Reshaping an antibody interface against a eucalyptus B3 domain

The target, from a TF-B3 domain-containing protein of Eucalyptus grandis, has this sequence: MDEERARRVKSSEGANVVVWDADTRSEHRLVFAYWGLSGSYVLKGCWTKEFVQRRGLAEGDEIGIHWDPIVSKFDFSFLHKAN

The starting binder is an antibody Fv: VH: QVQLVQSGAEVKKPGSSVKVSCKASGGTSSNYKIGWVRQAPGQGLEWVGSVVPIYGTANYARKFQGRVTITADKSSNIAYMELTSLRFEDTAVYYCARLPYGLILQDDDDEFEPDMVWGQGTTVTVSS VL: QSALTQPPSASGSPGQSVTISCTGTYNDVIDDMQVSWYQQHAGKVPKLMIFENSKRPSGVPDRFSGSKSGNTASLTVSGLQAEDEADYYCSSFDETLKVNVFGGGTKLTVL

Backbone model:
């Protein structure tokens, strides 16, 4: 993550980022922000519409999200369907 | 809803060790951190350290480095804080607290609340 | 000594406003960091009142407000009530050590 984006992540607005879903070959825009109470991070925006509803995610499903520094995007993966 | 229940009060001699437990019940399997905070009689809050149970990663405040070990047993949902080479000034109430950890996913219009839960405290008294 | 400095005491009469400061001992302690505030009544566990400098959890009255300017964070309690008498702690997260840090605490007395 470049220095300017890192600074924006710590701001109250956060930084605009792209989340790539390789399964559906689609890009989704979210905001990436720092949450200093516990040293955590937040991905926010239309999360429910863009992923939960679109992919049919249910409680207990396992997903992966990681930062890809080469293309400067997050990658979304569906890992395991809950029973 | 999550509850944190800590082990009972302890009376220890200088130079010995104490191990306090913190059991989470009613919680989910989401990523979280267990922090440990102490408060000596009439004194302020002091952060001791933390552990992230899913990774086993622990971090310690500089003051306690070398004397404290914080661990977690994922299968039992119990975290432990062990403090060695006890001194009189280690007399305090020791709290565990659960905080959200990792990557949190939400909508913008969600009212996200810090899900911070405290244990009831464990009194550790160091006396001869 | 704490990296976060608070006055040891503060006081006000019912209905007044009181501001408690929290200043980083080093200039860069608070400036880029988020500050939280905790309330602790005698014999009770601490309660989170403010997070991310100025946000209130559900159930915290809006007469509690937080702000930050430069290396100083402030907690303001307006419309002071008797039940506001408690100890107040500021806190931040040290990203280098991956640990939280507390200020020394401020005893708020309602006269």

The site centers on the target's strand from Tyr41 to Lys44 and the neighboring turn from Trp35 to Gly39. Heavy-chain residues 102 to 106, in CDR-H3, pair with that strand backbone to backbone, laying side chains on a hydrophobic patch formed by target Phe32, Leu43, Trp47 and Ile65. The light chain meets the turn and reaches target Lys10 and Tyr34.

Numbering is sequential along each chain, and residues without a chain label belong to the target. All structures are models, and computation rather than experiment decides whether a swap strengthens, weakens or maintains binding. Each design is made from, and compared with, the best so far, called the working design.

The first design combines heavy-chain Leu99Ser and Leu103Met, and predicted affinity falls. Heavy-chain Leu99 originally rests against target Leu37 and Ser38, while heavy-chain Leu103 nestles among target Phe32, Tyr41, Val42, Leu43 and Ile65. The variant cannot be placed reliably, so poorer packing by the small serine or flexible methionine is only an inference.

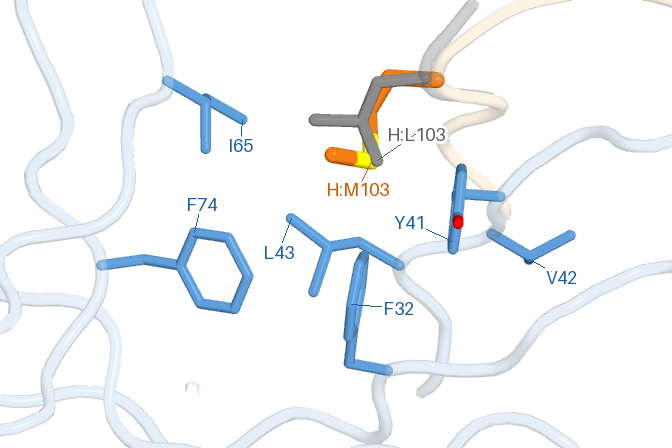
Heavy-chain Leu103Met near target Phe32, Leu43 and Ile65, with the old side chain gray, the new one orange and target residues blue. Each close-up shows one of several predicted models, with close polar atoms joined by dashes; the text follows the consensus of the predictions, so the two can differ.

Heavy-chain Tyr101Ser with light-chain Asn100Leu is predicted to be beneficial. The tyrosine only grazes target Ser38 and Ser40, so little direct contact is at stake. The asparagine's hydrogen bond to the target Leu37 backbone gives way to a faint touch from leucine, and hydrogen bonds to target Ser40 disappear too. However, heavy-chain Pro100 and Met116 now pack against target Leu37, and heavy-chain Gln106 against target Trp35. Closer packing around the turn may outweigh the lost bonds. Both swaps enter the working design.

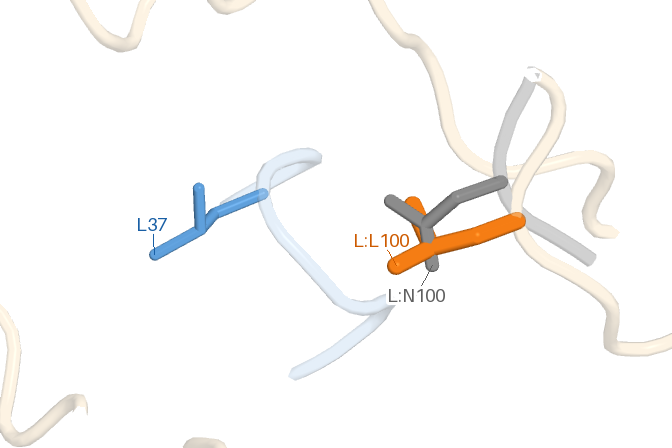
Light-chain Asn100Leu beside target Leu37.

Pairing heavy-chain Phe112Trp with light-chain Ser36Ala is predicted to be neutral. Either aromatic ring lies against target Trp35, and alanine, like serine, only brushes target Leu37. The replacements appear to do the same jobs as the originals, and neither is kept.

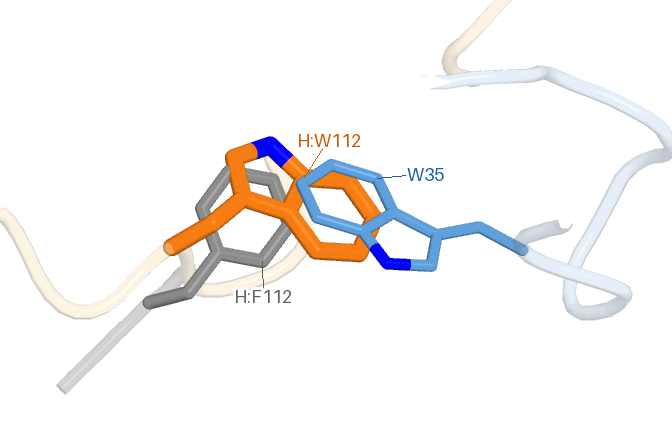
Heavy-chain Phe112Trp beside target Trp35.

With heavy-chain Ile104Leu and Asp108Trp, predicted affinity rises. Leucine preserves isoleucine's packing on target Trp35 and Val42 and its backbone bonds to Tyr41 and Leu43. Tryptophan keeps aspartate's contacts with target Gly45 and extends to Val31 and Lys44. A broad ring suits valine and the hydrocarbon stem of lysine, which plausibly explains the gain, although the swaps are not tested separately. Both are carried forward.

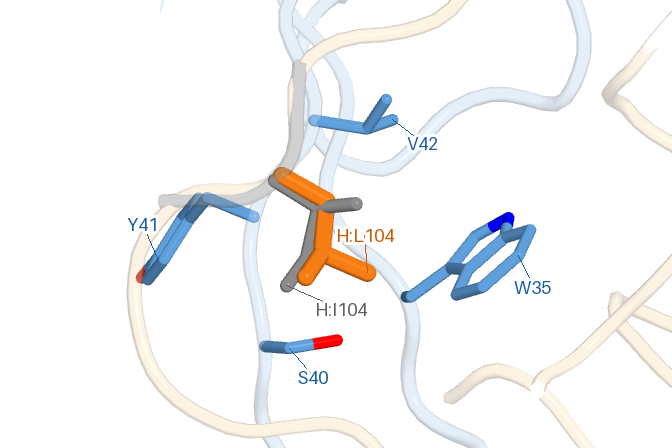
Heavy-chain Ile104Leu among target Trp35, Ser40, Tyr41 and Val42.

The next design makes heavy-chain Leu104Phe and Asp107Phe, and the predicted effect is strongly negative. Heavy-chain residue 104 loses its backbone pairing and scarcely reaches target Tyr41. Heavy-chain Asp107 normally hydrogen-bonds to target Thr48 and the backbone of Trp47 and Thr48, a natural role for a carboxylate at the start of a helix. Phenylalanine cannot do this and settles instead on target Leu43, Trp47 and Ile65, suggesting that the loop slips out of register. Both swaps are dropped.

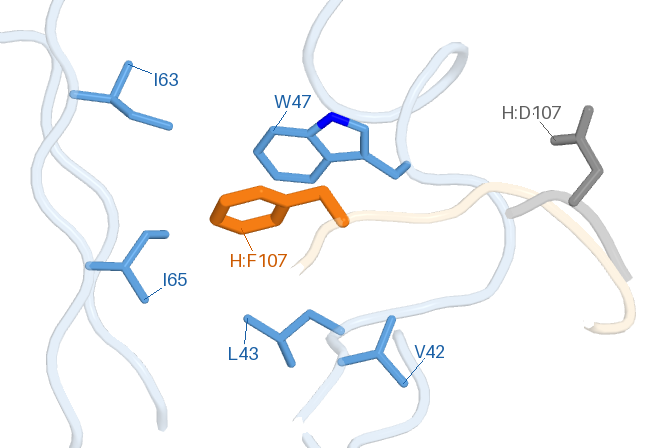
Heavy-chain Asp107Phe near target Leu43, Trp47 and Ile65, with the old binder laid onto the new pose.

Heavy-chain Leu103Ile and Gln106Ile, together with light-chain Phe93Tyr, are predicted to be deleterious. Heavy-chain Ile103 still touches target Phe32 and Leu43 but loses Tyr41, Val42 and Ile65, perhaps because it branches closer to the backbone. Heavy-chain Ile106 keeps its backbone bonds while trading target Trp35 and Val42 for Lys44. Light-chain Tyr93 loses both packing and a backbone bond at target Gly36. Any of these could contribute, and the working design stands.

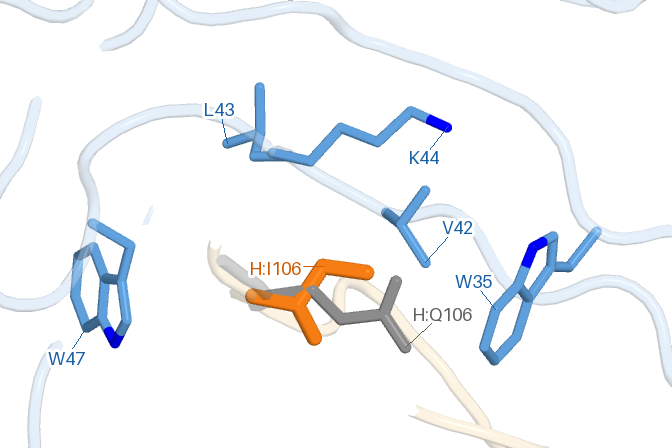
Heavy-chain Gln106Ile near target Trp35, Val42 and Lys44.

Predicted affinity falls sharply for the design carrying heavy-chain Gly102Arg and Asp107Ser with light-chain Glu52Pro. In the working design, the glycine pairs with the target Tyr41 backbone, the aspartate holds the start of the helix, and the glutamate hydrogen-bonds to target Trp35. No dependable model of the variant complex emerges. Arginine may crowd the strand, serine may hold the helix less well, and proline cannot supply glutamate's hydrogen bond. None is retained.

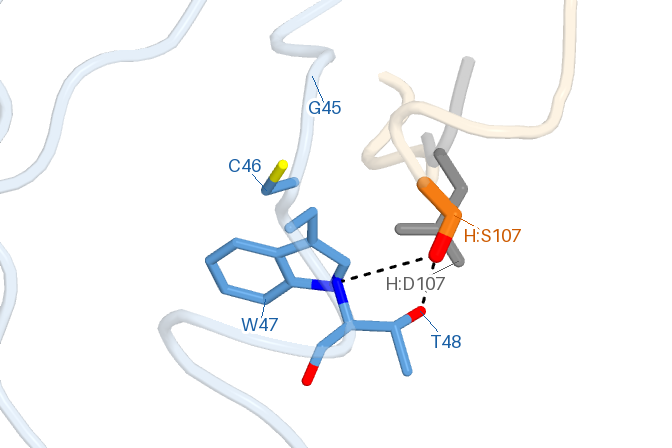
Heavy-chain Asp107Ser beside target Gly45, Cys46, Trp47 and Thr48.

For heavy-chain Leu99Thr with light-chain Phe93Val, the predicted effect is large and negative. Threonine barely reaches target Ser38, where leucine had packed. Valine still touches target Gly36 but gives up the backbone bond there and the ring's contacts with Ser38 and Gly39. Heavy-chain Lys33 also loses its bond to the target Ser38 backbone. The smaller side chains seem to leave the turn poorly supported, and both are discarded.

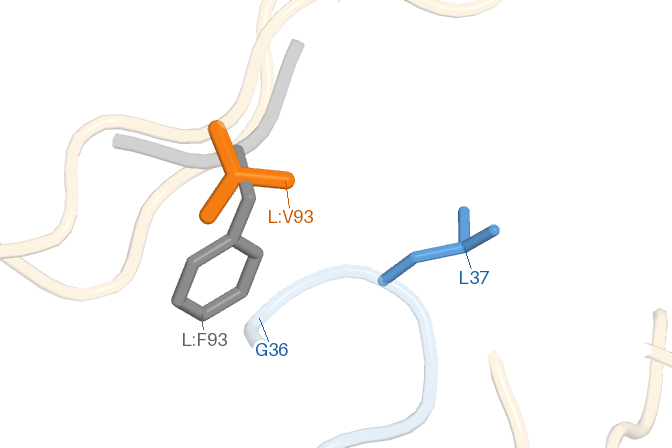
Light-chain Phe93Val near target Gly36 and Leu37, with the old binder laid onto the new pose.

Light-chain Asp32Gly and Glu95Arg together are predicted to be strongly deleterious. Light-chain residue 32 only skims the target in either form. Light-chain Glu95, however, makes a salt bridge with target Lys10, which arginine loses despite lying against Lys10 and Tyr34. Removing acidic groups and adding a positive charge beside a lysine probably turns attraction into repulsion. Light-chain Phe93 also lets go of target Gly36. The working design is unchanged.

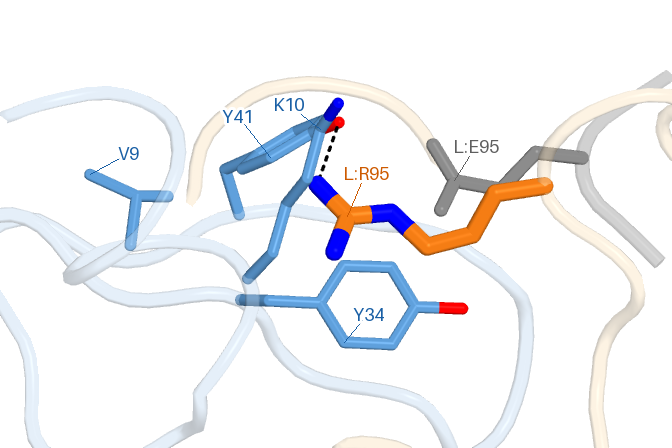
Light-chain Glu95Arg near target Lys10 and Tyr34.

When heavy-chain Pro100Phe accompanies light-chain Phe93Thr, predicted affinity falls. The new phenylalanine keeps target Trp35 but exchanges Leu37 for Ser40. Threonine hydrogen-bonds to the target Gly36 backbone without replacing the old ring's packing across Gly36, Ser38 and Gly39. Hydrogen bonds to target Ser40 return, but apparently do not repay the lost cover over the turn. Neither swap is kept.

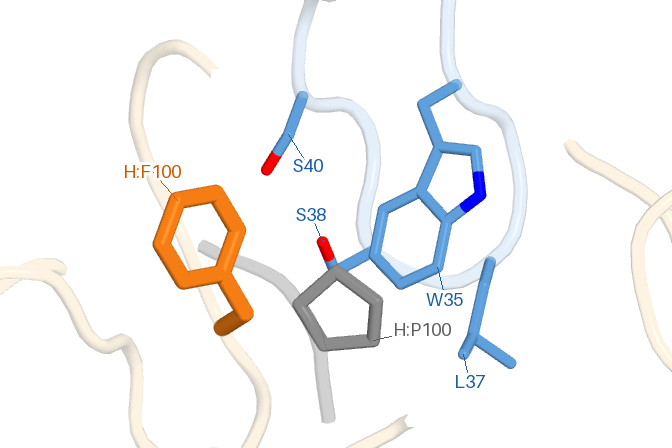
Heavy-chain Pro100Phe among target Trp35, Leu37, Ser38 and Ser40.

A design with light-chain Gln34Tyr and Phe93His has a negative predicted effect. Glutamine hydrogen-bonds to the backbone of target Lys10, Tyr34 and Gly36, whereas tyrosine retains only the bond to Lys10. Histidine gains a bond to target Tyr34 but loses Gly36. An amide, with its separate donor and acceptor, may match this exposed backbone better, though heavy-chain packing on target Trp35 and Leu37 also thins. The design is set aside.

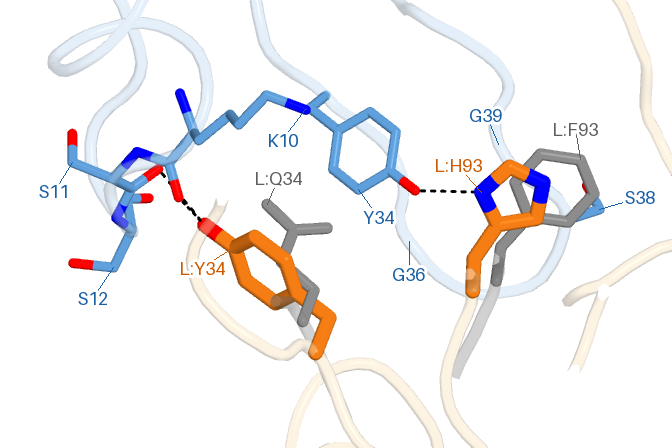
Light-chain Gln34Tyr and Phe93His near target Lys10, Tyr34 and Gly36.

Light-chain Gln34Trp, Phe93Gly and Glu95Phe come next, and predicted affinity falls steeply. These swaps remove the amide that binds the target backbone, the ring that covers the turn and the charge that pairs with target Lys10. Those losses are a reasonable explanation, but the variant's placement is too uncertain to show new contacts. None goes forward.

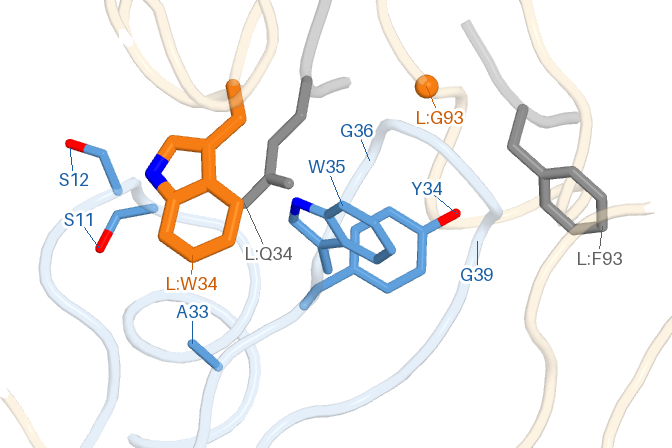
Light-chain Gln34Trp and Phe93Gly near target Tyr34, Trp35 and Gly36.

Heavy-chain Leu105Ser plus light-chain Glu95Tyr is predicted to be highly deleterious. The leucine ordinarily sits on target Leu43, Trp47 and Ile65, a nonpolar surface ill suited to serine, and tyrosine cannot reproduce the salt bridge to target Lys10. With no trustworthy structure for the variant, either loss or both may be responsible. The working design stays.

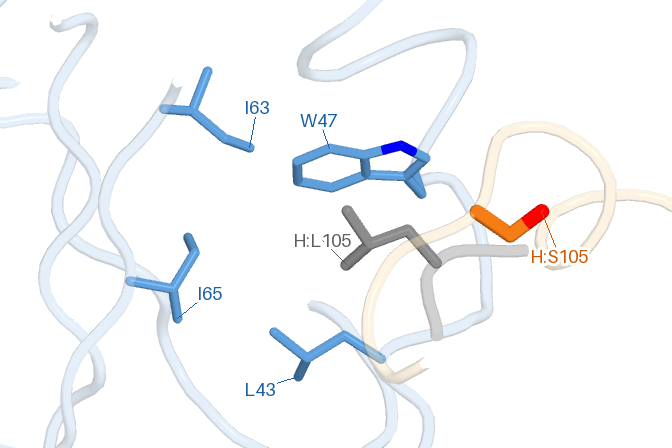
Heavy-chain Leu105Ser near target Leu43, Trp47, Ile63 and Ile65.

With heavy-chain Ser101Asn and Leu103Phe, the predicted effect is strongly negative. The serine has only marginal contact with target Ser40, while the leucine is surrounded by target Phe32, Tyr41, Val42, Leu43 and Ile65. A rigid ring may not fit there, but no reliable pose is available to confirm this. Both swaps are left behind.

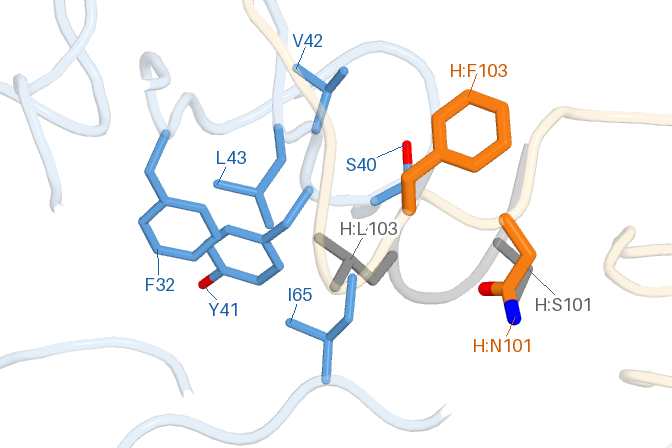
Heavy-chain Leu103Phe and Ser101Asn near target Phe32, Ser40 and Tyr41, with the variant laid onto the earlier design's pose.

Another design joins heavy-chain Gln106Ile and Pro114Leu to light-chain Met33Glu, and predicted affinity rises. Isoleucine keeps the backbone bonds to target Leu43 and Gly45, and this time adds Lys44 without surrendering Trp35 or Val42. Leucine, like proline, rests on target Trp35. Glutamate comes just within reach of target Lys10 and Tyr34, where methionine had no steady contact, and may add favorable charge. The same isoleucine appeared in an unfavorable design earlier, so a grouped result need not describe each member. All three swaps join the working design.

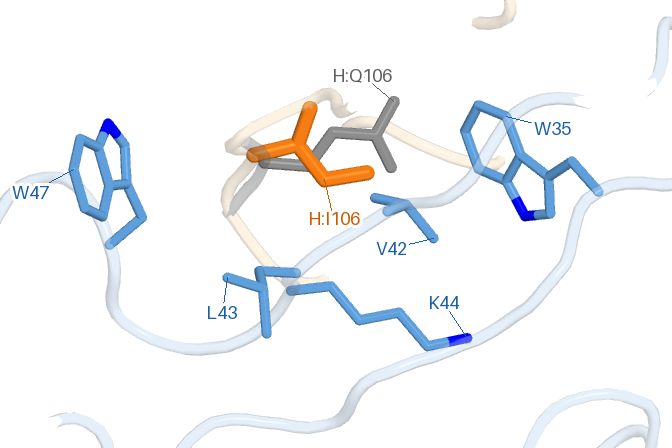
Heavy-chain Gln106Ile among target Trp35, Val42, Leu43 and Lys44.

Heavy-chain Leu105Met with Asp115Tyr is predicted to be neutral. Methionine covers target Leu43, Trp47 and Ile65 as leucine does. Tyrosine reaches target Trp35, whereas aspartate had no lasting contact, but heavy-chain Ile106 loses that same tryptophan and heavy-chain Pro100 loses target Leu37. Gains and losses appear to cancel, and the swaps are not adopted.

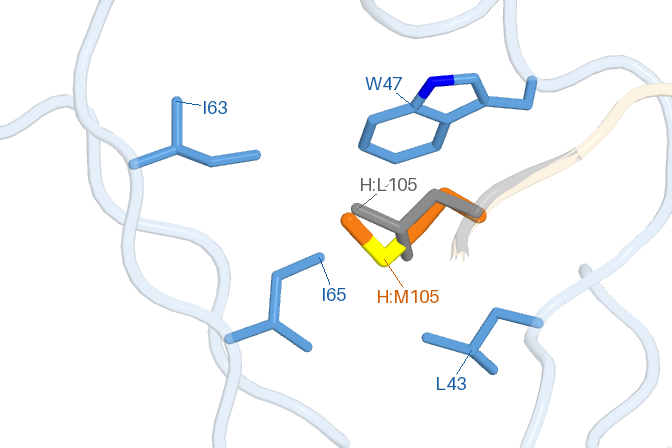
Heavy-chain Leu105Met near target Leu43, Trp47, Ile63 and Ile65.

The best design overall carries heavy-chain Tyr101Ser, Ile104Leu, Gln106Ile, Asp108Trp and Pro114Leu, with light-chain Met33Glu and Asn100Leu. Its predicted binding is far better than that of the starting Fv, and its sequence is: VH: QVQLVQSGAEVKKPGSSVKVSCKASGGTSSNYKIGWVRQAPGQGLEWVGSVVPIYGTANYARKFQGRVTITADKSSNIAYMELTSLRFEDTAVYYCARLPSGLLLIDWDDEFELDMVWGQGTTVTVSS VL: QSALTQPPSASGSPGQSVTISCTGTYNDVIDDEQVSWYQQHAGKVPKLMIFENSKRPSGVPDRFSGSKSGNTASLTVSGLQAEDEADYYCSSFDETLKVLVFGGGTKLTVL

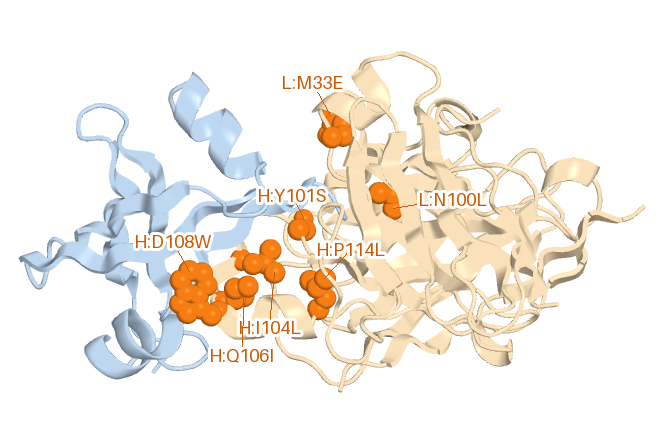
The whole final complex, with the target pale blue, the binder pale orange and side chains that differ from the start as orange spheres.

The predictions favor a binder whose CDR-H3 pairs with the target backbone from Tyr41 to Gly45. Because swaps come in groups, individual preferences remain inferences. On the heavy chain, they point to glycine at 102, leucine at 103 and leucine or methionine at 105 for the hydrophobic patch, aliphatic side chains at 104 and 106, aspartate at 107 for the helix, and tryptophan at 108. Around target Trp35 and Leu37, they favor nonpolar cover from heavy-chain Pro100, Leu114 and Met116. On the light chain, they favor Gln34 for backbone hydrogen bonds, Phe93 over the turn and Glu95 opposite target Lys10. They disfavor bulky replacements at heavy-chain 102 to 104, smaller or polar residues at heavy-chain 99 and 105 or light-chain 93, loss of the helix-binding aspartate, and positive charge near target Lys10.